Client: The target is an HxlR family DNA-binding transcriptional regulator from Verrucomicrobiota: MKRAVGEKEGAKGASGRRSPCPVACSLDLMGDRWTLLVVRDLMMGAERFKEITASPEGIPTNILSDRLGRLLESGVVVQVAAADGSRHPAYRLTEKGRELIPVLGAMRDWGLKWEEGTRVMAGREG

The starting nanobody, numbered sequentially, is: QVQLQESGGGLVQPGGSLRLSCAASGTTIGESYFGWYRQAPGKERELVASIAGPTLTEYAESVEGRFTISRDNVKNTLYLQMNSLKPEDTAMYYCRDFQDNSWGQGTQVTVSS

Modelled complex:
């Protein structure tokens, strides 16, 4: 539903935020089930919309379009010319976006420790 | 635990070449996001080159065309080939594994005129 709790506008006064907590502010950008997976795919070398939709979690195209828009607006991602000369845009992490990669690493480590049956999808386990 | 060990630095004349190596253990270099940073005296550490996934590379404008990042998945080693070195390339060079938020101890590159 588009009118999720995060749209209630309760913190629109001087700050426009529900609190100054940096975790809360970060979650306002990336606190859904999709946004950090888009960042993960870019860190793993995806650069095109189609490559991101190919990920096993199956992000719907309308959601991906919306999340890329938010990532562009926030400065986490930029559009660039594709490396192969294609007319379709490519997406890259900015310096700001690259600083989310350690966050993904901490989440992976927590998941490996506490969520049974998870594994690193990158292949060979040590 | 992830450990990163740089090597290959040294003293070189302008126009020379060096190849830096970063041997990794506890992580798989071929599967994530790695980079080379450098820090010159009195300056902030800056990203010089990065590699995402198998082949997607990016370079700082100051080194594009002169430096090449690569890796050897069998040896689990990240490389930085540095050609046409200039005095302004003098810095301590570090490799970084972004996902594990790990850094090497660095290797010094000095380009003396």
């Amino acid at each position: 539903m588009k009118r999720a709790v995060g749209e209630k506008e309760g913190a629109k006064g001087a700050s426009g935020r529900r609190s100054p907590c940096p975790v809360a502010c970060s979650l306002d950008l990336m606190g859904d089930r999709w946004t950090l997976l888009v960042v993960r795919d870019l860190m793993m070398g995806a650069e095109r919309f189609k490559e991101i939709t190919a990920s096993p979690e199956g992000i719907p195209t309308n959601i991906l379009s919306d999340r890329l828009g938010r990532l562009l607006e926030s400065g986490v991602v930029v559009q660039v010319a594709a490396a192969d000369g294609s007319r379709h845009p490519a997406y890259r992490l900015t310096e700001k976006g690259r600083e989310l990669i350690p966050v993904l690493g901490a989440m992976r480590d927590w998941g490996l420790k506490w969520e049974e049956g998870t594994r690193v999808m990158a292949g060979r386990e040590g | 635990q992830v450990q990163l060990q740089e090597s290959g630095g040294g003293l070189v004349q302008p126009g020379g070449s060096l190849r830096l190596s970063c041997a990794a253990s506890g992580t798989t270099i071929g599967e994530s996001y790695f980079g080379w940073y450098r820090q010159a005296p009195g300056k902030e550490r800056e990203l010089v080159a990065s590699i995402a996934g198998p082949t997607l590379t990016e370079y700082a404008e100051s080194v594009e065309g002169r430096f090449t990042i690569s890796r050897d998945n069998v040896k689990n080693t990240l490389y930085l080939q540095m050609n046409s070195l200039k005095p302004e390339d003098t810095a301590m060079y570090y490799c970084r594994d972004f996902q594990d938020n790990s850094w090497g101890q660095g290797t010094q590159v000095t380009v003396s005129s």

Consultant: All structures and binding effects here are computed, and none are measured.

Client: What does Asp100→Ile do in the binder's CDR3?

Consultant: Predicted binding is far weaker. Asp100 forms a salt bridge with target Arg108, despite the like charge of nearby Asp109. The mutant has no reliable docking arrangement, perhaps because isoleucine offers that arginine no polar partner.

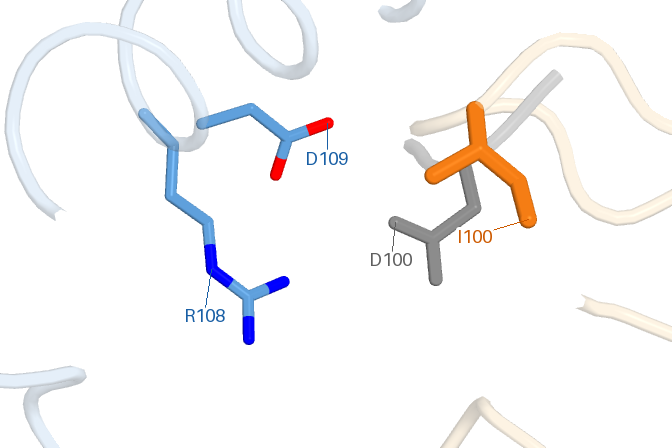
Asp100→Ile beside target Arg108 and Asp109, with the old side chain gray, the new one orange and target residues blue. Only one of the repeated predictions is pictured each time, with dashes for its possible hydrogen bonds; some don't hold up in repeat predictions, and the text doesn't count them.

Client: And Arg96→Ser, also in CDR3?

Consultant: This mutant is predicted to bind much more weakly, with no dependable placement. Arg96 pairs with target Glu99, and short, neutral serine cannot supply that salt bridge.

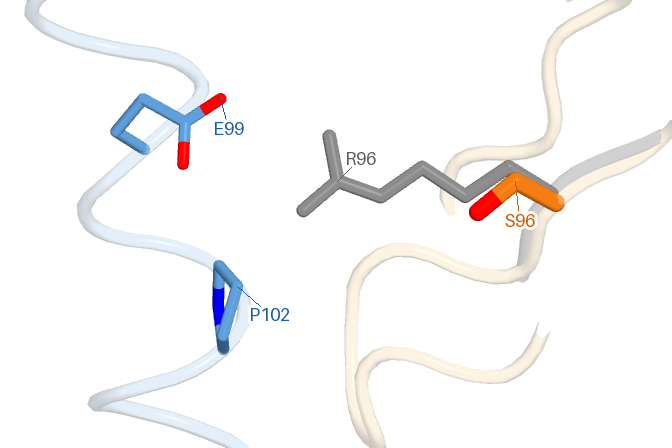
Arg96→Ser overlaid on the parent's pose, near target Glu99 and Pro102.

Client: What about Leu56→Arg in CDR2?

Consultant: Predicted binding is stronger, so this becomes the parent. Leucine rests against target Gly45, Glu47 and Arg92. Arginine keeps the Gly45 and Arg92 contacts and adds hydrogen bonds to the target backbone at Leu42 and Ala46. These apparently outweigh the like charge of Arg92 and a lost contact between binder Gln99 and target Arg108.

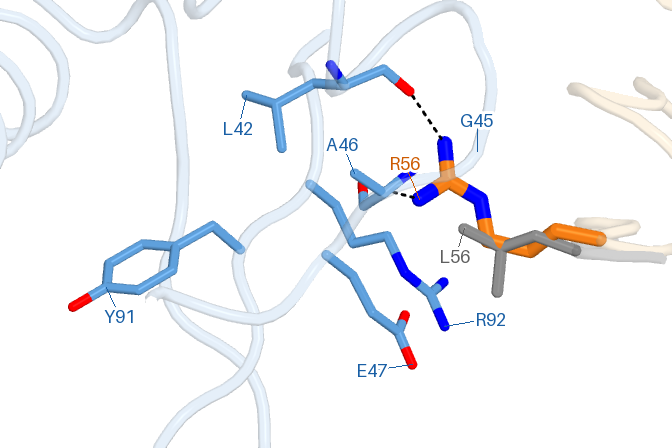
Leu56→Arg among target Leu42, Gly45, Ala46, Glu47, Tyr91 and Arg92.

Client: How do Gly53→Leu in CDR2 and Gln99→Leu in CDR3 fare together?

Consultant: Predicted binding is about the same, and the parent stays. Where glycine only grazes the target, Leu53 meets Met44 and makes a backbone hydrogen bond with Gly45. Leu99 adds target Leu104 to glutamine's contacts with Met43 and Ile101. The extra contacts bring no clear benefit.

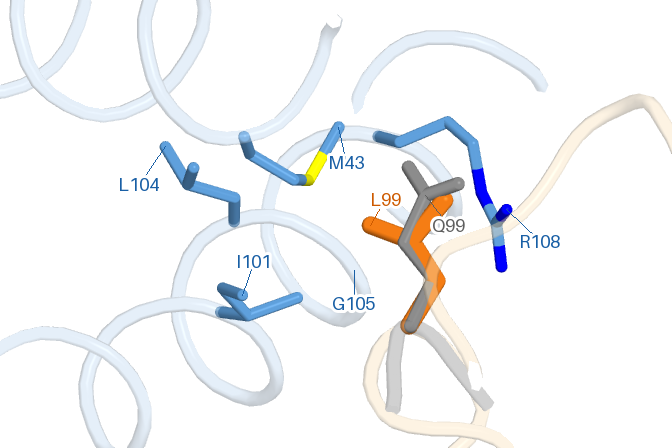
Gln99→Leu with target Met43, Ile101, Leu104, Gly105 and Arg108.

Client: What happens with Thr28→Leu in CDR1 and Asn101→Arg in CDR3?

Consultant: The pair makes predicted binding far weaker and the docking uncertain. Thr28 has no lasting target contact, whereas Asn101 lies against target Pro102. A long, charged side chain may fit poorly there, but either replacement could be responsible.

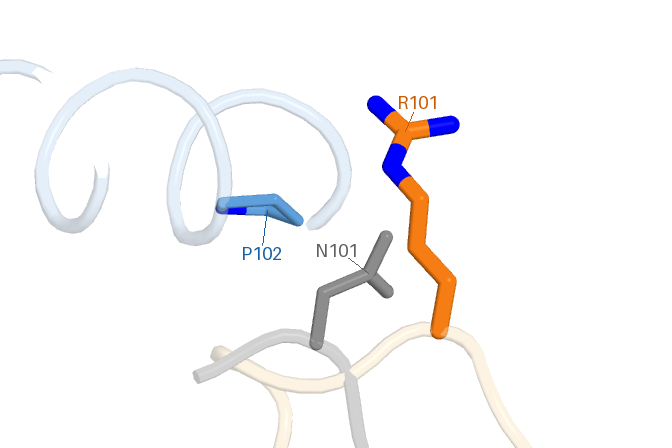
Asn101→Arg next to target Pro102.

Client: And Ala52→Gly in CDR2?

Consultant: It is predicted to bind more weakly. Alanine brushes target Met43, Met44 and Gly45, and glycine loses the touch on Met44. That small difference explains little, though glycine may also loosen the loop.

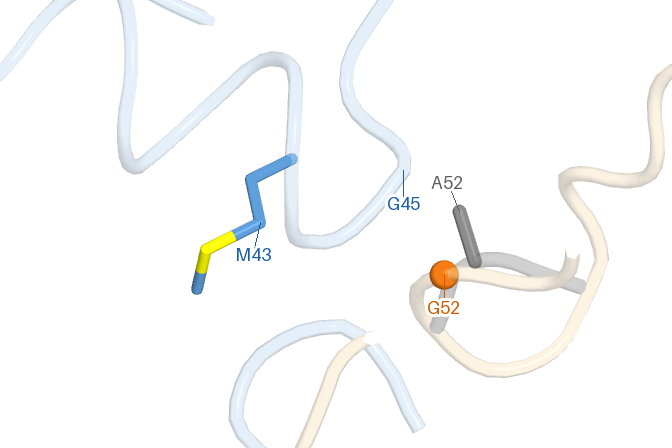
Ala52→Gly near target Met43 and Gly45.

Client: What does Tyr33→Asp do in CDR1?

Consultant: Predicted binding is much weaker, and no convincing complex emerges. The tyrosine ring sits against target Met43, Arg98 and Ile101. Aspartate might seem a partner for the arginine, but it probably leaves the hydrophobic neighbors poorly covered.

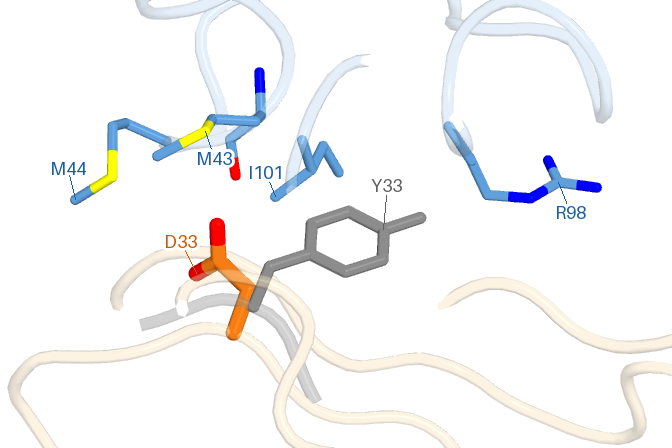
Tyr33→Asp overlaid on the parent's pose, with target Met43, Met44, Arg98 and Ile101.

Client: Suppose CDR1 takes Thr27→Arg, Glu31→Leu and Tyr33→Glu.

Consultant: That mutant is predicted to bind far more weakly, without a trustworthy pose. In the parent, Thr27 makes no consistent contact and Glu31 only skims target Met44. Losing the Tyr33 ring is the likeliest cause, though it isn't isolated here.

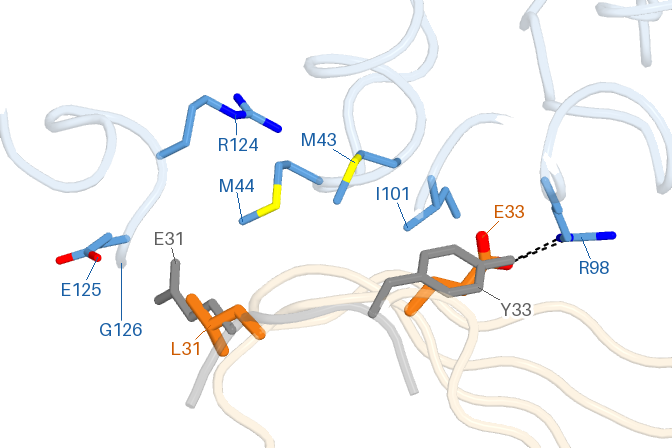
Tyr33→Glu and Glu31→Leu with target Met43, Met44, Arg98, Ile101, Arg124, Glu125 and Gly126.

Client: What about Tyr33→Lys with Asn101→Trp?

Consultant: Predicted binding is far weaker, and the binder's position is unresolved. Lysine replaces the ring with a positive charge near target Arg98, while tryptophan adds bulk where asparagine meets target Pro102. Either could do harm.

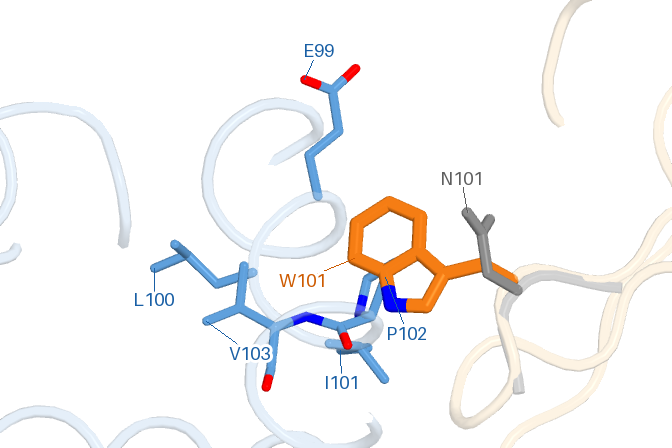
Asn101→Trp overlaid on the parent's pose, beside target Glu99, Leu100, Ile101, Pro102 and Val103.

Client: How does Phe98→Asn fare in CDR3?

Consultant: The prediction is much weaker binding, with no reliable fit. Binder Phe98 lies against target Arg98 and Ile101, and small, polar asparagine presumably cannot replace that broad surface.

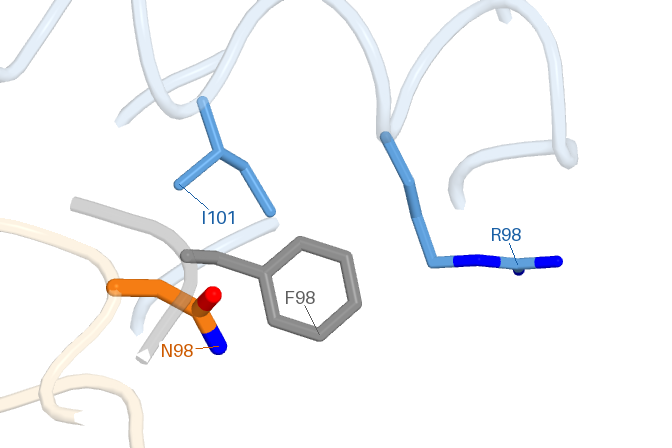
Phe98→Asn with target Arg98 and Ile101.

Client: And Phe98→Leu?

Consultant: Leucine also gives far weaker predicted binding and uncertain docking. Hydrophobicity alone seems insufficient against target Arg98 and Ile101. A flat aromatic ring, which can stack on arginine, may be what matters.

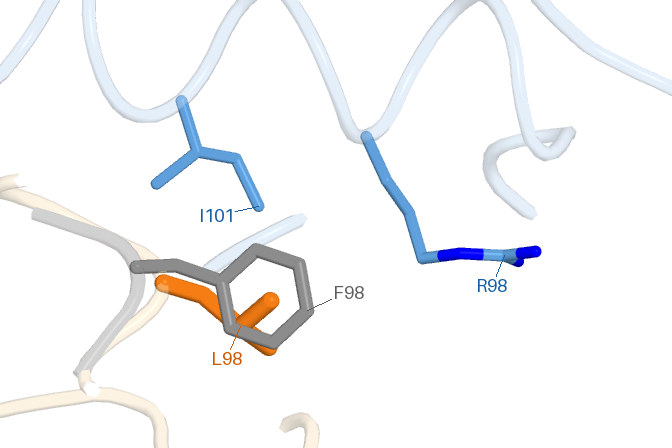
Phe98→Leu overlaid on the parent's pose, with target Arg98 and Ile101.

Client: What comes of Pro54→Lys in CDR2 with Gln99→Leu?

Consultant: This mutant is predicted to bind more tightly and becomes the parent. Proline grazes target Met44, while lysine has no persistent contact. Leu99 reaches beyond target Met43 and Ile101 to Leu104, Gly105, Arg108 and Arg124, suiting a largely hydrophobic patch. Yet it gave no gain alongside Leu53, so it cannot take sole credit.

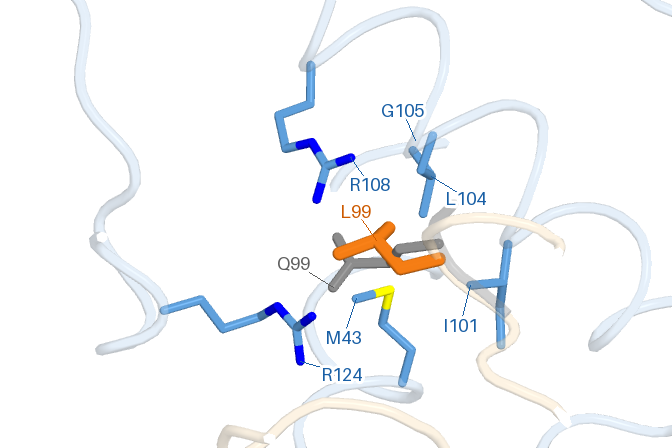
Gln99→Leu among target Met43, Ile101, Leu104, Gly105, Arg108 and Arg124.

Client: What about Tyr33→Phe, Gly53→Lys and Asn101→Asp together?

Consultant: Predicted binding is weaker. Phe33 keeps tyrosine's contacts with target Met43, Arg98 and Ile101, Asp101 stays against Pro102, and Lys53 settles on Met44. Binder Lys54 even gains a backbone hydrogen bond to target Met44, so the contacts don't account for the decline.

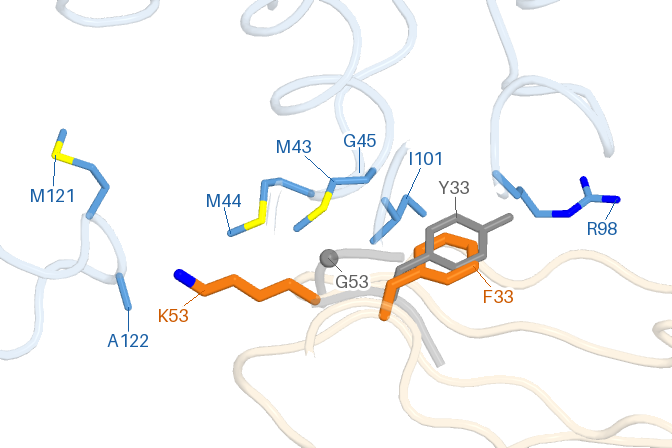
Tyr33→Phe and Gly53→Lys with target Met43, Met44, Gly45, Arg98, Ile101, Met121 and Ala122.

Client: And Gly30→Lys in CDR1 with Leu99→Val?

Consultant: Together they are predicted to bind much more weakly. Neither residue at binder position 30 holds a target contact. Valine keeps target Met43 and Ile101 but loses Leu104, Gly105, Arg108 and Arg124. Its shorter reach is a plausible cause, although lysine may contribute.

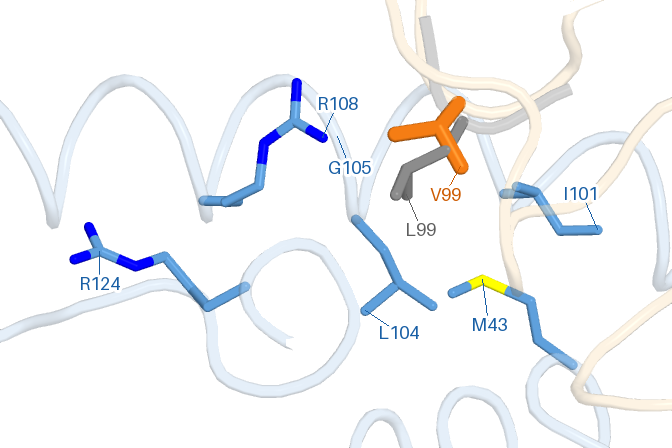
Leu99→Val with target Met43, Ile101, Leu104, Gly105, Arg108 and Arg124.

Client: What does Asp100→Asn do?

Consultant: Predicted binding is essentially unchanged, so the parent stands. A hydrogen bond to target Arg108 replaces the salt bridge. Considering the isoleucine result, this position seems to need a polar partner for the arginine, but not necessarily a charge.

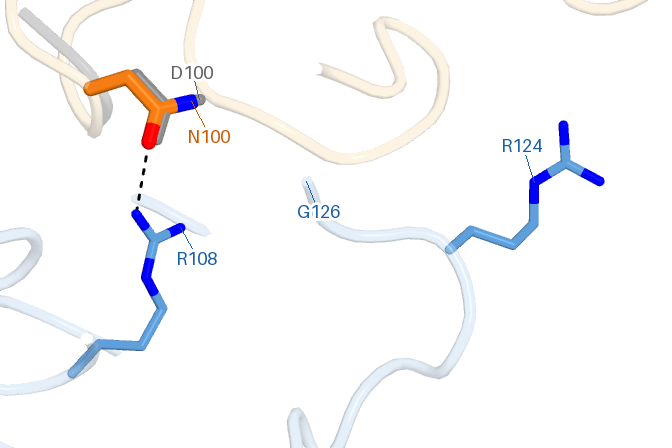
Asp100→Asn with target Arg108, Arg124 and Gly126.

Client: How about Gly30→Trp?

Consultant: It makes no real difference to predicted binding and isn't kept. Glycine has no stable contact, and tryptophan only brushes target Met44 and Glu125, suggesting a position at the interface's margin.

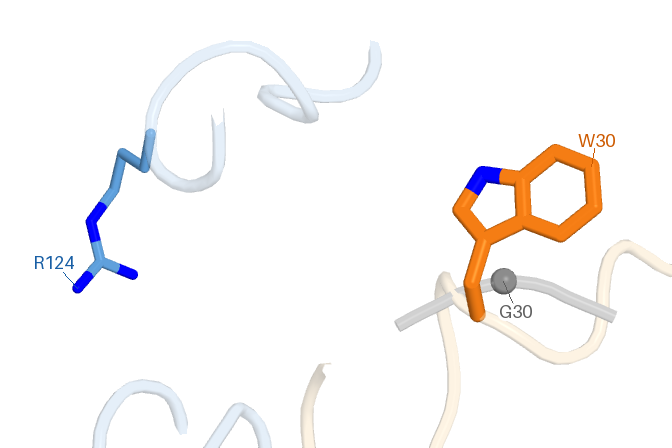
Gly30→Trp near target Arg124.

Client: What happens with Ile29→Val in CDR1, Ala52→Asn and Asp100→Asn?

Consultant: Predicted binding is stronger, and all three pass into the parent. Position 29 stays clear of the target, Asn52 trades a light touch on target Met44 for one on Glu47, and Asn100 hydrogen-bonds to Arg108. Binder Gly53 gains a backbone hydrogen bond with target Met43, while binder Glu58 loses packing on target Arg92 but gains a salt bridge with Arg98. Since Asp100→Asn alone changes little, the other replacements may help by reseating CDR2.

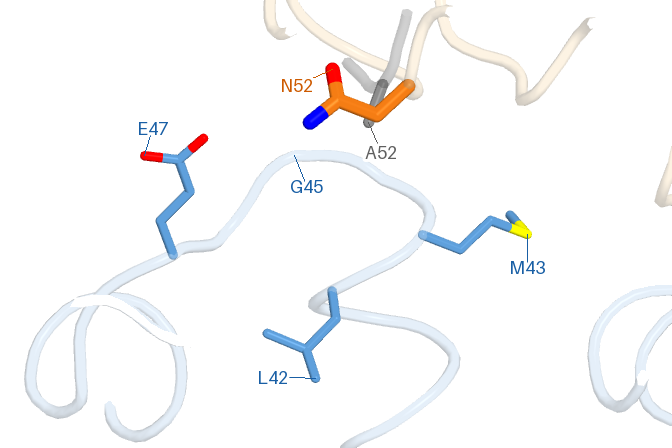
Ala52→Asn with target Leu42, Met43, Gly45 and Glu47.

Client: And Phe98→Leu with Asn100→Tyr?

Consultant: This mutant is predicted to bind far more weakly. Leu98 still touches target Arg98 and Ile101, and Tyr100 both hydrogen-bonds to Arg108 and rests against it. However, binder Gly53 loses its backbone bond, and binder Arg56 and Leu99 lose contact with target Arg92 and Leu104, respectively. Phe98→Leu is damaging alone, so tyrosine's own effect is unclear.

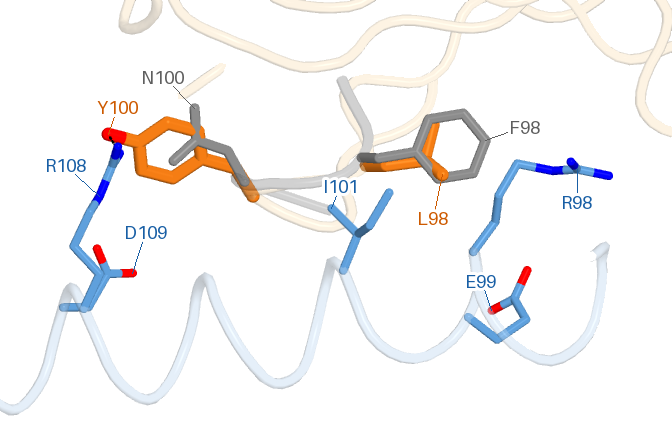
Phe98→Leu and Asn100→Tyr with target Arg98, Glu99, Ile101, Arg108 and Asp109.

Client: Which design is best overall?

Consultant: The one carrying Ile29→Val, Ala52→Asn, Pro54→Lys, Leu56→Arg, Gln99→Leu and Asp100→Asn. It has a confidently modelled interface and is predicted to bind far more tightly than the starting nanobody.

Its sequence is: QVQLQESGGGLVQPGGSLRLSCAASGTTVGESYFGWYRQAPGKERELVASINGKTRTEYAESVEGRFTISRDNVKNTLYLQMNSLKPEDTAMYYCRDFLNNSWGQGTQVTVSS

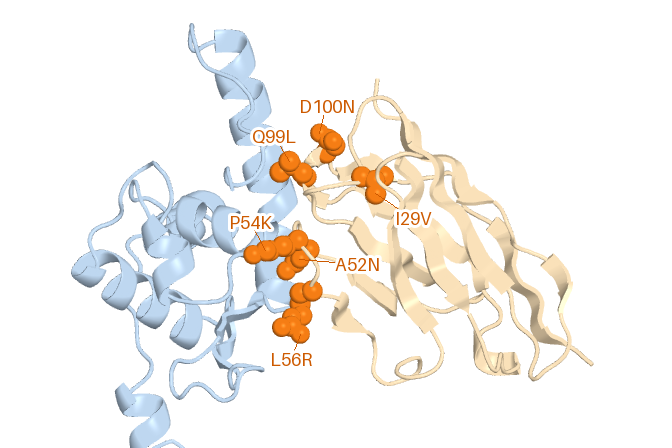
The final complex, with the target pale blue, the binder pale orange and side chains that differ from the start as orange spheres.

Client: What does this target want from a binder?

Consultant: The predictions favor a hydrophobic center with polar partners around it. Aromatic rings at binder positions 33 and 98 cover target Arg98 and Ile101, with Tyr33 also meeting Met43. Leucine at binder position 99 extends that cover to target Leu104 and Gly105.

Around the center, they favor binder Arg96 opposite target Glu99, and aspartate or asparagine at position 100 facing target Arg108. In CDR2, arginine is preferred to leucine at position 56 and forms a salt bridge with target Glu47 in the final model. Binder Glu58 pairs with target Arg92 and Arg98, though it is never varied.

The replacements to avoid, by these predictions, are charged residues at binder position 33, leucine or asparagine at 98, serine at 96, isoleucine at 100 and glycine at 52. Valine at 99 and bulky residues at 101 are also suspect, although they appear only in combination with other replacements.